Researcher: The target is an LpdD-like chaperone-like domain-containing protein from a Schekmanbacteria bacterium: MKISSGKGRTKVTIEARILGNDLLISLYGGTKPHIGAVALSVTRRSLKNRKKKSASTSILTLTGHKDDLIAKSVAEKVSTELGRNVVVAAGVHIEKAKDEEILKIIEESEKCADKIIRRFTSMK

The starting binder is a nanobody, numbered sequentially along its chain: QVQLQESGGGLVQAGGSLRLSCAASGSISSIYQMGWYRQAPGKQRELVAVIPYGTPLYADSVKGRFTISRDNAKNTVYLQMDSLRPEDTAVYYCNARTYGGFTEDYWGQGTQVTVSS

Computed backbone of the complex, before any changes:
């Protein structure tokens, strides 16, 4: 499954592969796809009674804080909302990125996560 | 839902300083980003500063003059505005973004900042 959000230099693409009950996700954009960070989110919901859904996230950072922030956010959101374990490999590189472009990438990454969640929720 | 309460706006001379505050209340556990946008008369609302996951990001026009910070214990975001210029005159809006379910934006009522020359 491949979904994109945004245009131009701040376009973000998300790909999701189902591994049994778990999700393997790649998130990328900019001039060259790469892996800047990897996040693993493990659902903590043991009982579906009154307890809140949550996820515990581990992060491996290869480059810059931007990719680890994106990887963490997307992994936590998708894992929490779908109740599945999720791995996100994230890498967006924009040469000489302005802070506004970094913010836009974060926004488009969150929209990609929302689109993935909607897609999997509709597959009941 | 999330409610945002802003304070700290006002009139100041060019070169002066102001500090804005915004406290979040309600369903705050899913807030991943807080920050400030501004809108001058006849212009579109534009980014000033945001602090996703504690990492500050700034518009180029304010970088080096404005500092955003967040007190997580109080769920409050601050904008320290130094070296103010007449072009900083605008209504400043607090913003919060959440990730529970789908991404949603919440906005404060706005606070006027006026910088006289």
């Amino acid at each position: 499954m491949k979904i994109s959000s945004g245009k131009g230099r701040t376009k973000v693409t998300i790909e999701a592969r189902i591994l049994g009950n778990d999700l393997l996700i790649s998130l990328y954009g900019g001039t060259k796809p790469h892996i800047g960070a990897v996040a693993l989110s493990v659902t903590r919901r043991s009982l579906k009674n009154r307890k809140k859904k949550s996820a515990s996230t581990s992060i491996l950072t290869l480059t810059g804080h931007k990719d680890d922030l994106i990887a963490k956010s997307v992994a936590e959101k998708v894992s929490t909302e779908l109740g599945r374990n999720v791995v996100v490999a994230a890498g967006v590189h924009i040469e000489k990125a302005k802070d506004e472009e970094i913010l836009k990438i974060i926004e488009e990454s969150e929209k990609c996560a929302d689109k993935i969640i909607r897609r999997f929720t509709s597959m009941k | 839902q999330v409610q945002l309460q802003e304070s700290g706006g006002g009139l100041v001379q060019a070169g002066g300083s102001l500090r804005l505050s915004c406290a979040a209340s309600g369903s705050i556990s899913s807030i991943y980003q807080m920050g400030w946008y501004r809108q001058a008369p006849g212009k579109q609302r534009e980014l000033v500063a945001v602090i996703p996951y504690g990492t500050p990001l700034y518009a180029d026009s304010v970088k080096g003059r404005f500092t955003i910070s967040r007190d997580n214990a109080k769920n409050t975001v601050y904008l320290q505005m130094d070296s103010l210029r007449p072009e900083d005159t605008a209504v400043y809006y607090c913003n919060a973004r959440t990730y529970g379910g789908f991404t949603e934006d919440y906005w404060g009522q706005g606070t006027q900042v006026t910088v006289s020359s």

How does it sit?

Modeller: All structures and binding outcomes here are computed, and none is measured. The nanobody lies against a mostly helical face. Its CDR2 covers the target's hydrophobic Leu69, Ile102, Leu103 and Ile106, while CDR3 reaches charged target residues, including Lys77, Glu107 and Asp114. Framework residues Asp60 and Lys63 form salt bridges with the target's Lys98 and Asp99.

Researcher: What happens with Y53L/L57Q/Y99S/G100P?

Modeller: This variant is predicted to weaken binding, and it has no reliable placement on the target. Originally, binder Tyr53 touches the target's Leu69 and Ser73, Leu57 covers target Asp99, Ile102 and Leu103, and binder Tyr99 leans on target Lys77. The changes remove aromatic rings, put a polar group by a hydrophobic patch and constrain CDR3 with proline. Any could contribute.

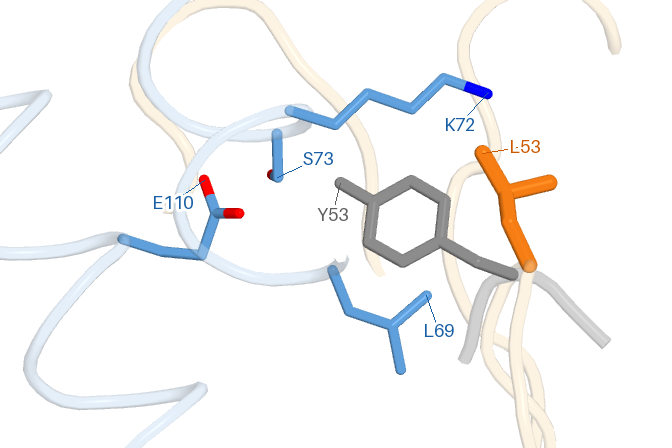
Y53L is overlaid on the earlier pose near target Leu69, Lys72, Ser73 and Glu110, with the old side chain gray, the new one orange and target residues blue. The close-ups each come from a single predicted structure, whose polar contacts are dashed; the discussion ignores those that don't recur across predictions.

Researcher: And Y58F, in CDR2?

Modeller: It is predicted to diminish binding. Binder Tyr58 hydrogen-bonds to target Asp99 through its backbone, which phenylalanine could also do. The variant's position is uncertain, and that contact doesn't explain why losing a hydroxyl matters.

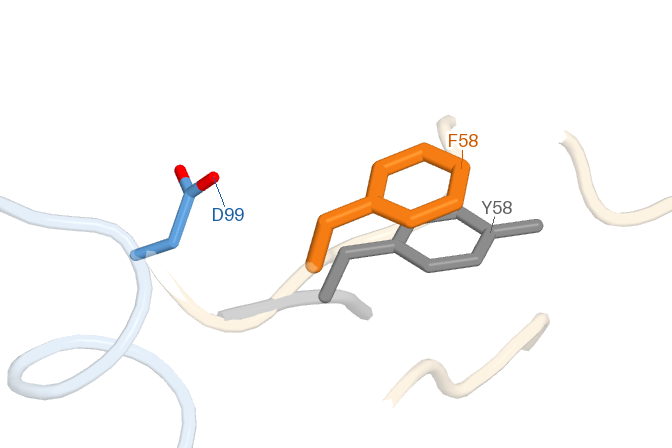
Y58F is shown beside target Asp99.

Researcher: What does Y53L do alone?

Modeller: By itself, it is predicted to weaken binding, leaving the docking unresolved. Leucine is hydrophobic enough for the target's Leu69, but it is shorter than tyrosine and cannot reproduce the hydrogen bond to target Ser73. Both reach and polarity may count here.

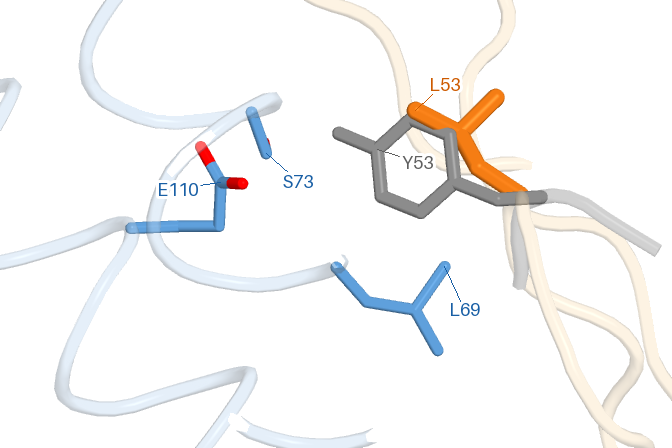
Y53L is overlaid on the earlier pose with target Leu69, Ser73 and Glu110.

Researcher: How about Y58Q?

Modeller: Glutamine is predicted to diminish binding, with no dependable arrangement of the complex. It offers the same backbone to target Asp99, so the contact again gives no explanation. Perhaps the tyrosine side chain supports the nanobody's local shape.

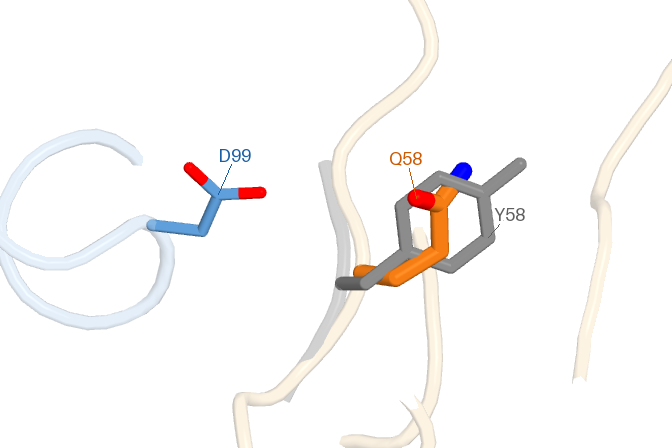
Y58Q is overlaid on the earlier pose next to target Asp99.

Researcher: What does T103K do in CDR3?

Modeller: That change is predicted to weaken binding. Binder Thr103 hydrogen-bonds to the target's Lys77 and Asp114. Lysine might suit the aspartate, but it is much longer and brings positive charge toward Lys77. That clash is an inference, since the variant can't be placed reliably.

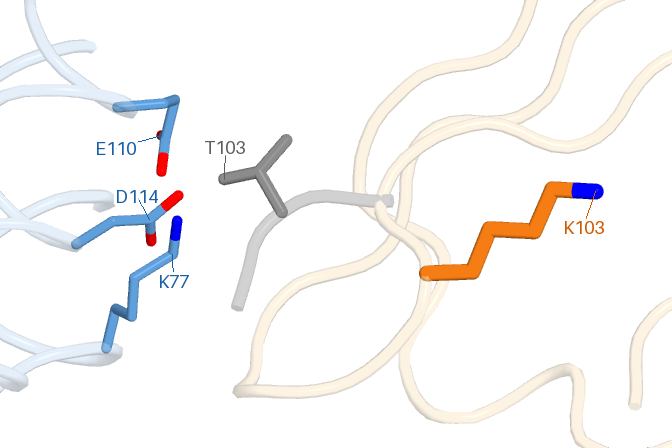
T103K is overlaid on the earlier pose among target Lys77, Glu110 and Asp114.

Researcher: And G100M?

Modeller: Methionine there is predicted to diminish binding, and the binding geometry becomes uncertain. Binder Gly100 only grazes target Glu81. Glycine allows backbone angles that other residues resist, so its value may lie in shaping CDR3.

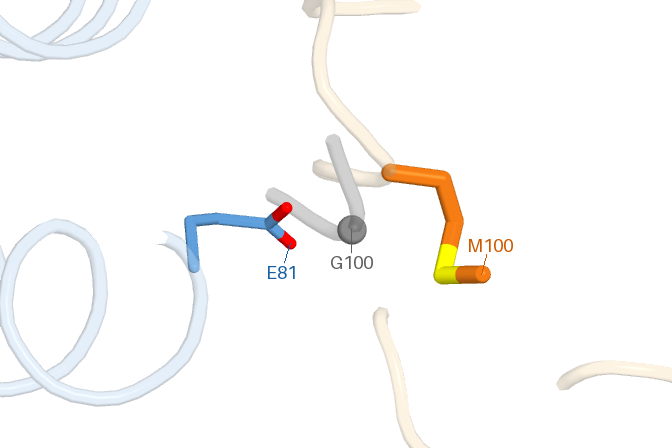
G100M is shown near target Glu81.

Researcher: What comes of Y58D/G100V/G101T/T103Q?

Modeller: Together they are predicted to weaken binding, without a trustworthy docked structure. Binder Gly101 originally makes a backbone hydrogen bond to target Glu81, and replacing both glycines with branched residues could distort the loop. Glutamine may disturb Thr103's hydrogen bonds, and Asp58 brings acid near target Asp99. Their effects can't be separated.

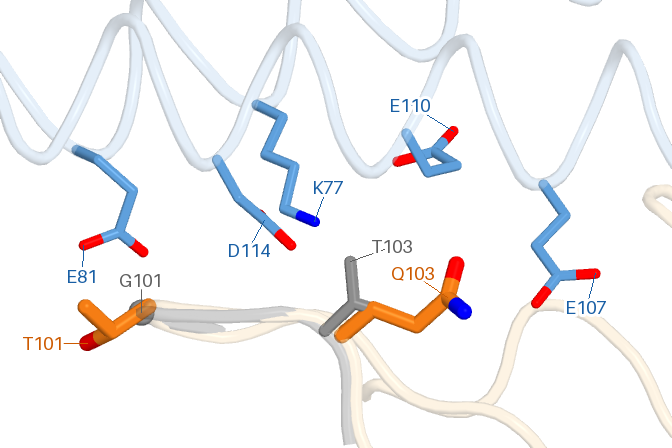
T103Q and G101T are shown with target Lys77, Glu81, Glu107, Glu110 and Asp114.

Researcher: What about Y53F?

Modeller: It is predicted to diminish binding, and no clear binding mode emerges. Phenylalanine keeps the ring that rests against the target's Leu69 and Ser73, but lacks the hydroxyl. Taken with the leucine result, this suggests the position needs hydrogen bonding as well as bulk.

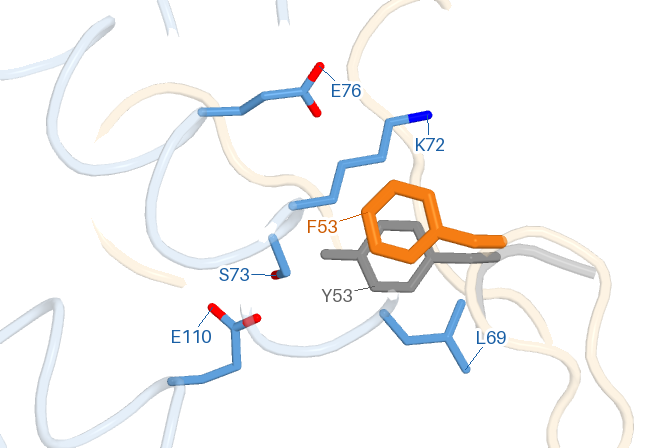
Y53F is shown with target Leu69, Lys72, Ser73, Glu76 and Glu110.

Researcher: How does F102V fare?

Modeller: Valine is predicted to weaken binding. In CDR3, binder Phe102 lies against the target's Asp114 and Arg118, and a broad ring can cover the carbon portions of such charged side chains. Valine probably falls short of them, though its placement is too uncertain to tell.

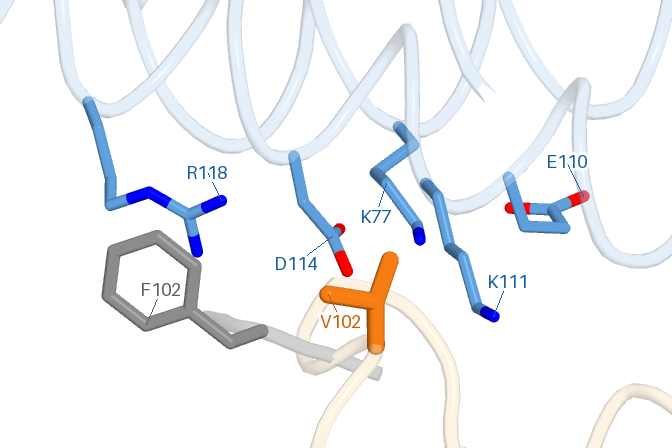
F102V is overlaid on the earlier pose with target Lys77, Glu110, Lys111, Asp114 and Arg118.

Researcher: And S29E, in CDR1?

Modeller: This one is predicted to diminish binding, leaving the nanobody's orientation in doubt. Binder Ser29 has no consistent contact with the target, so the contacts don't account for the result.

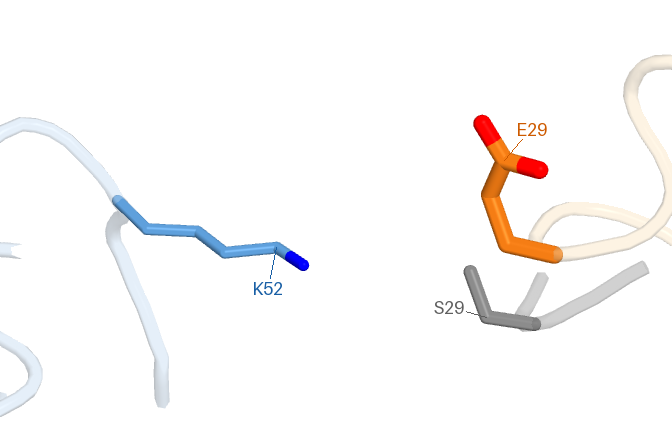
S29E is shown with target Lys52.

Researcher: What about Y32R/T55P/Y58K/F102Y?

Modeller: The combination is predicted to weaken binding, and its fit to the target is unresolved. It replaces binder Tyr32, which rests on target Glu110, and Thr55, which meets target Leu69. It also removes Tyr58 and adds a hydroxyl to the ring by target Asp114 and Arg118. Proline might bend CDR2, but no change is isolated. The starting sequence remains the best design so far.

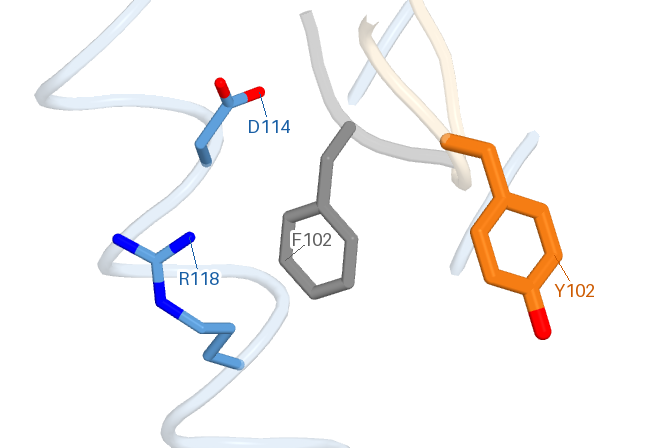
F102Y is overlaid on the earlier pose beside target Asp114 and Arg118.

Researcher: What does Y99R do?

Modeller: Arginine is predicted to strengthen binding, making this the best design so far. Binder Tyr99 simply leans on target Lys77. Arg99 keeps that contact, hydrogen-bonds to the backbone and side chain of target Ser73, and forms a salt bridge with target Glu76. Its length and hydrogen-bond donors seem to engage more of this helix, so Y99R carries forward.

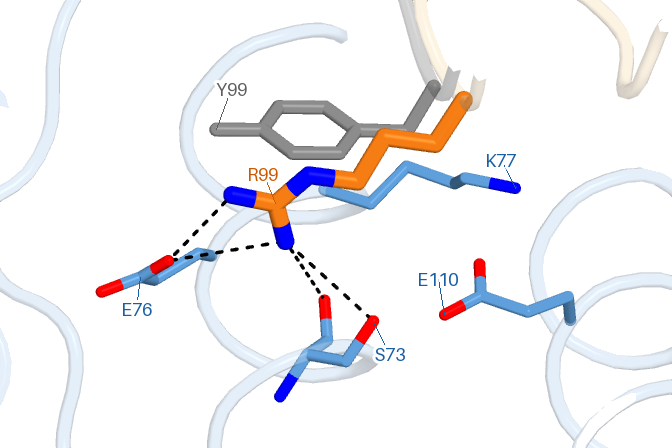
Y99R is shown with target Ser73, Glu76, Lys77 and Glu110.

Researcher: On that background, what about V50I/T55K/R97Y/F102V?

Modeller: These changes are predicted to diminish binding sharply, with no credible placement, and they are dropped. Replacing binder Arg97 removes the charge behind its salt bridge to target Glu107. Isoleucine may crowd target Leu103, where Val50 sits, and Lys55 brings charge near target Leu69. F102V is unfavorable alone in the starting design, but its share here is unknown.

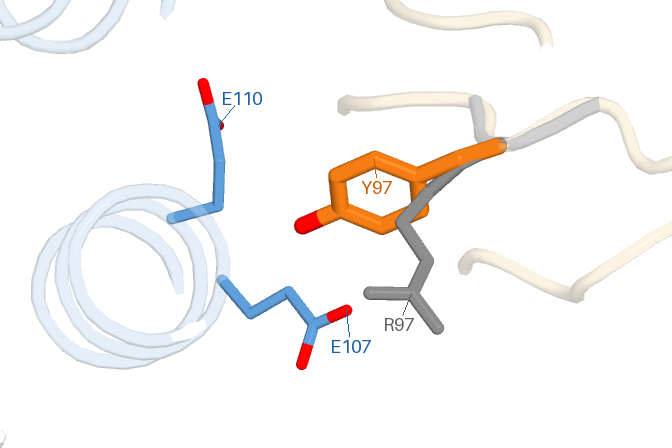
R97Y is overlaid on the earlier pose near target Glu107 and Glu110.

Researcher: And T55L, added to the Y99R design?

Modeller: It is predicted to boost binding and joins Y99R in the best design so far. In the Y99R design, binder Thr55 only brushes target Leu69. Leucine lightly touches both Leu69 and target Ile102, while binder Phe102 gains contact with target Ile117. A larger nonpolar side chain plausibly suits this hydrophobic edge, though such light contacts are only a partial explanation.

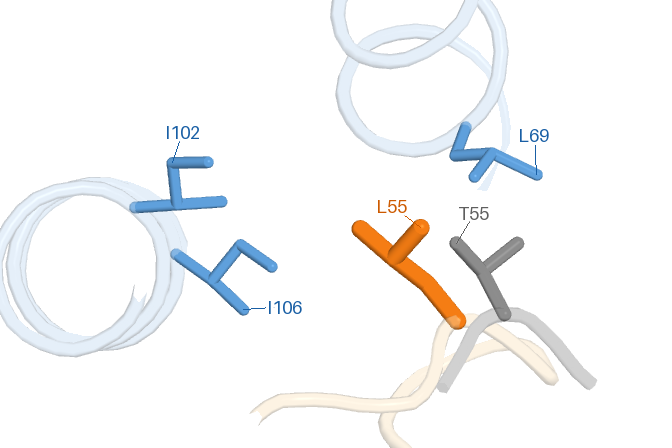
T55L is shown with target Leu69, Ile102 and Ile106.

Researcher: What happens on adding Y32T/Q33R/R99W/D105E?

Modeller: The set is predicted to strengthen binding, and all of it is kept. Binder Trp99 gives up arginine's salt bridge to target Glu76 but spreads across the target's Ser73, Val74, Lys77, Glu110, Ala113 and Asp114. It hydrogen-bonds to Asp114 and, through its backbone, to Lys77, as binder Gly100 now does too. In CDR1, Gln33 only skims target Leu103, whereas Arg33 lies against it and forms a salt bridge with target Glu107.

There are losses as well. Binder Thr32 has less contact with target Glu110 than tyrosine does, Leu47 leaves target Leu103, and Tyr53 loses contact with target Ile70 and its hydrogen bond to Ser73. Binder Glu105, like the aspartate, has no steady contact. Trp99 and Arg33 look like the main contributors, but neither is isolated.

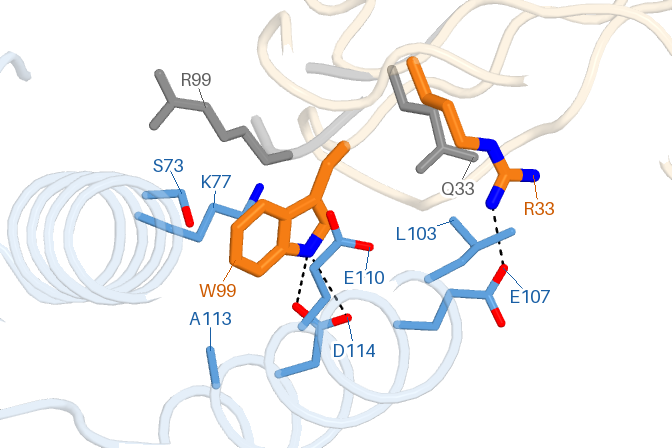
R99W and Q33R are shown with target Ser73, Lys77, Leu103, Glu107, Glu110, Ala113 and Asp114.

Researcher: Which design is best overall?

Modeller: That one, carrying Y32T/Q33R/T55L/Y99W/D105E relative to the start. Together these are predicted to boost binding greatly, and the modelled interface is confident. Its sequence is: QVQLQESGGGLVQAGGSLRLSCAASGSISSITRMGWYRQAPGKQRELVAVIPYGLPLYADSVKGRFTISRDNAKNTVYLQMDSLRPEDTAVYYCNARTWGGFTEEYWGQGTQVTVSS

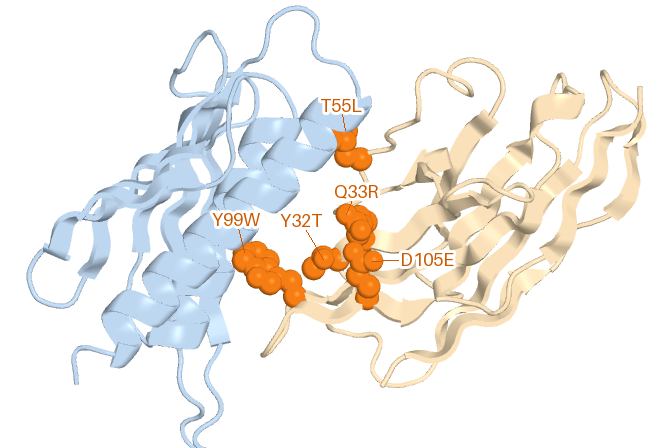
The whole final complex shows the target in pale blue, the binder in pale orange and side chains that differ from the start as orange spheres.

Researcher: So what does this target want from a binder?

Modeller: The predictions favor nonpolar side chains at binder positions 50, 52, 55 and 57, covering the target's Leu69, Ile102, Leu103 and Ile106. They favor tyrosine at binder position 53, which ends up hydrogen-bonding to target Glu110, and a large side chain capable of hydrogen bonding at binder position 99, tryptophan in the best design. Around this core, binder Arg33 and Arg97 pair with target Glu107, while binder Asp60 and Lys63 pair with target Lys98 and Asp99.

On the binder, the predictions argue against removing Tyr53's hydroxyl, replacing Tyr58, adding bulk at Gly100 or putting glutamate at 29. Valine at 102 and lysine at 103 are also disfavored in the starting design, although neither position is among the final design's main contacts.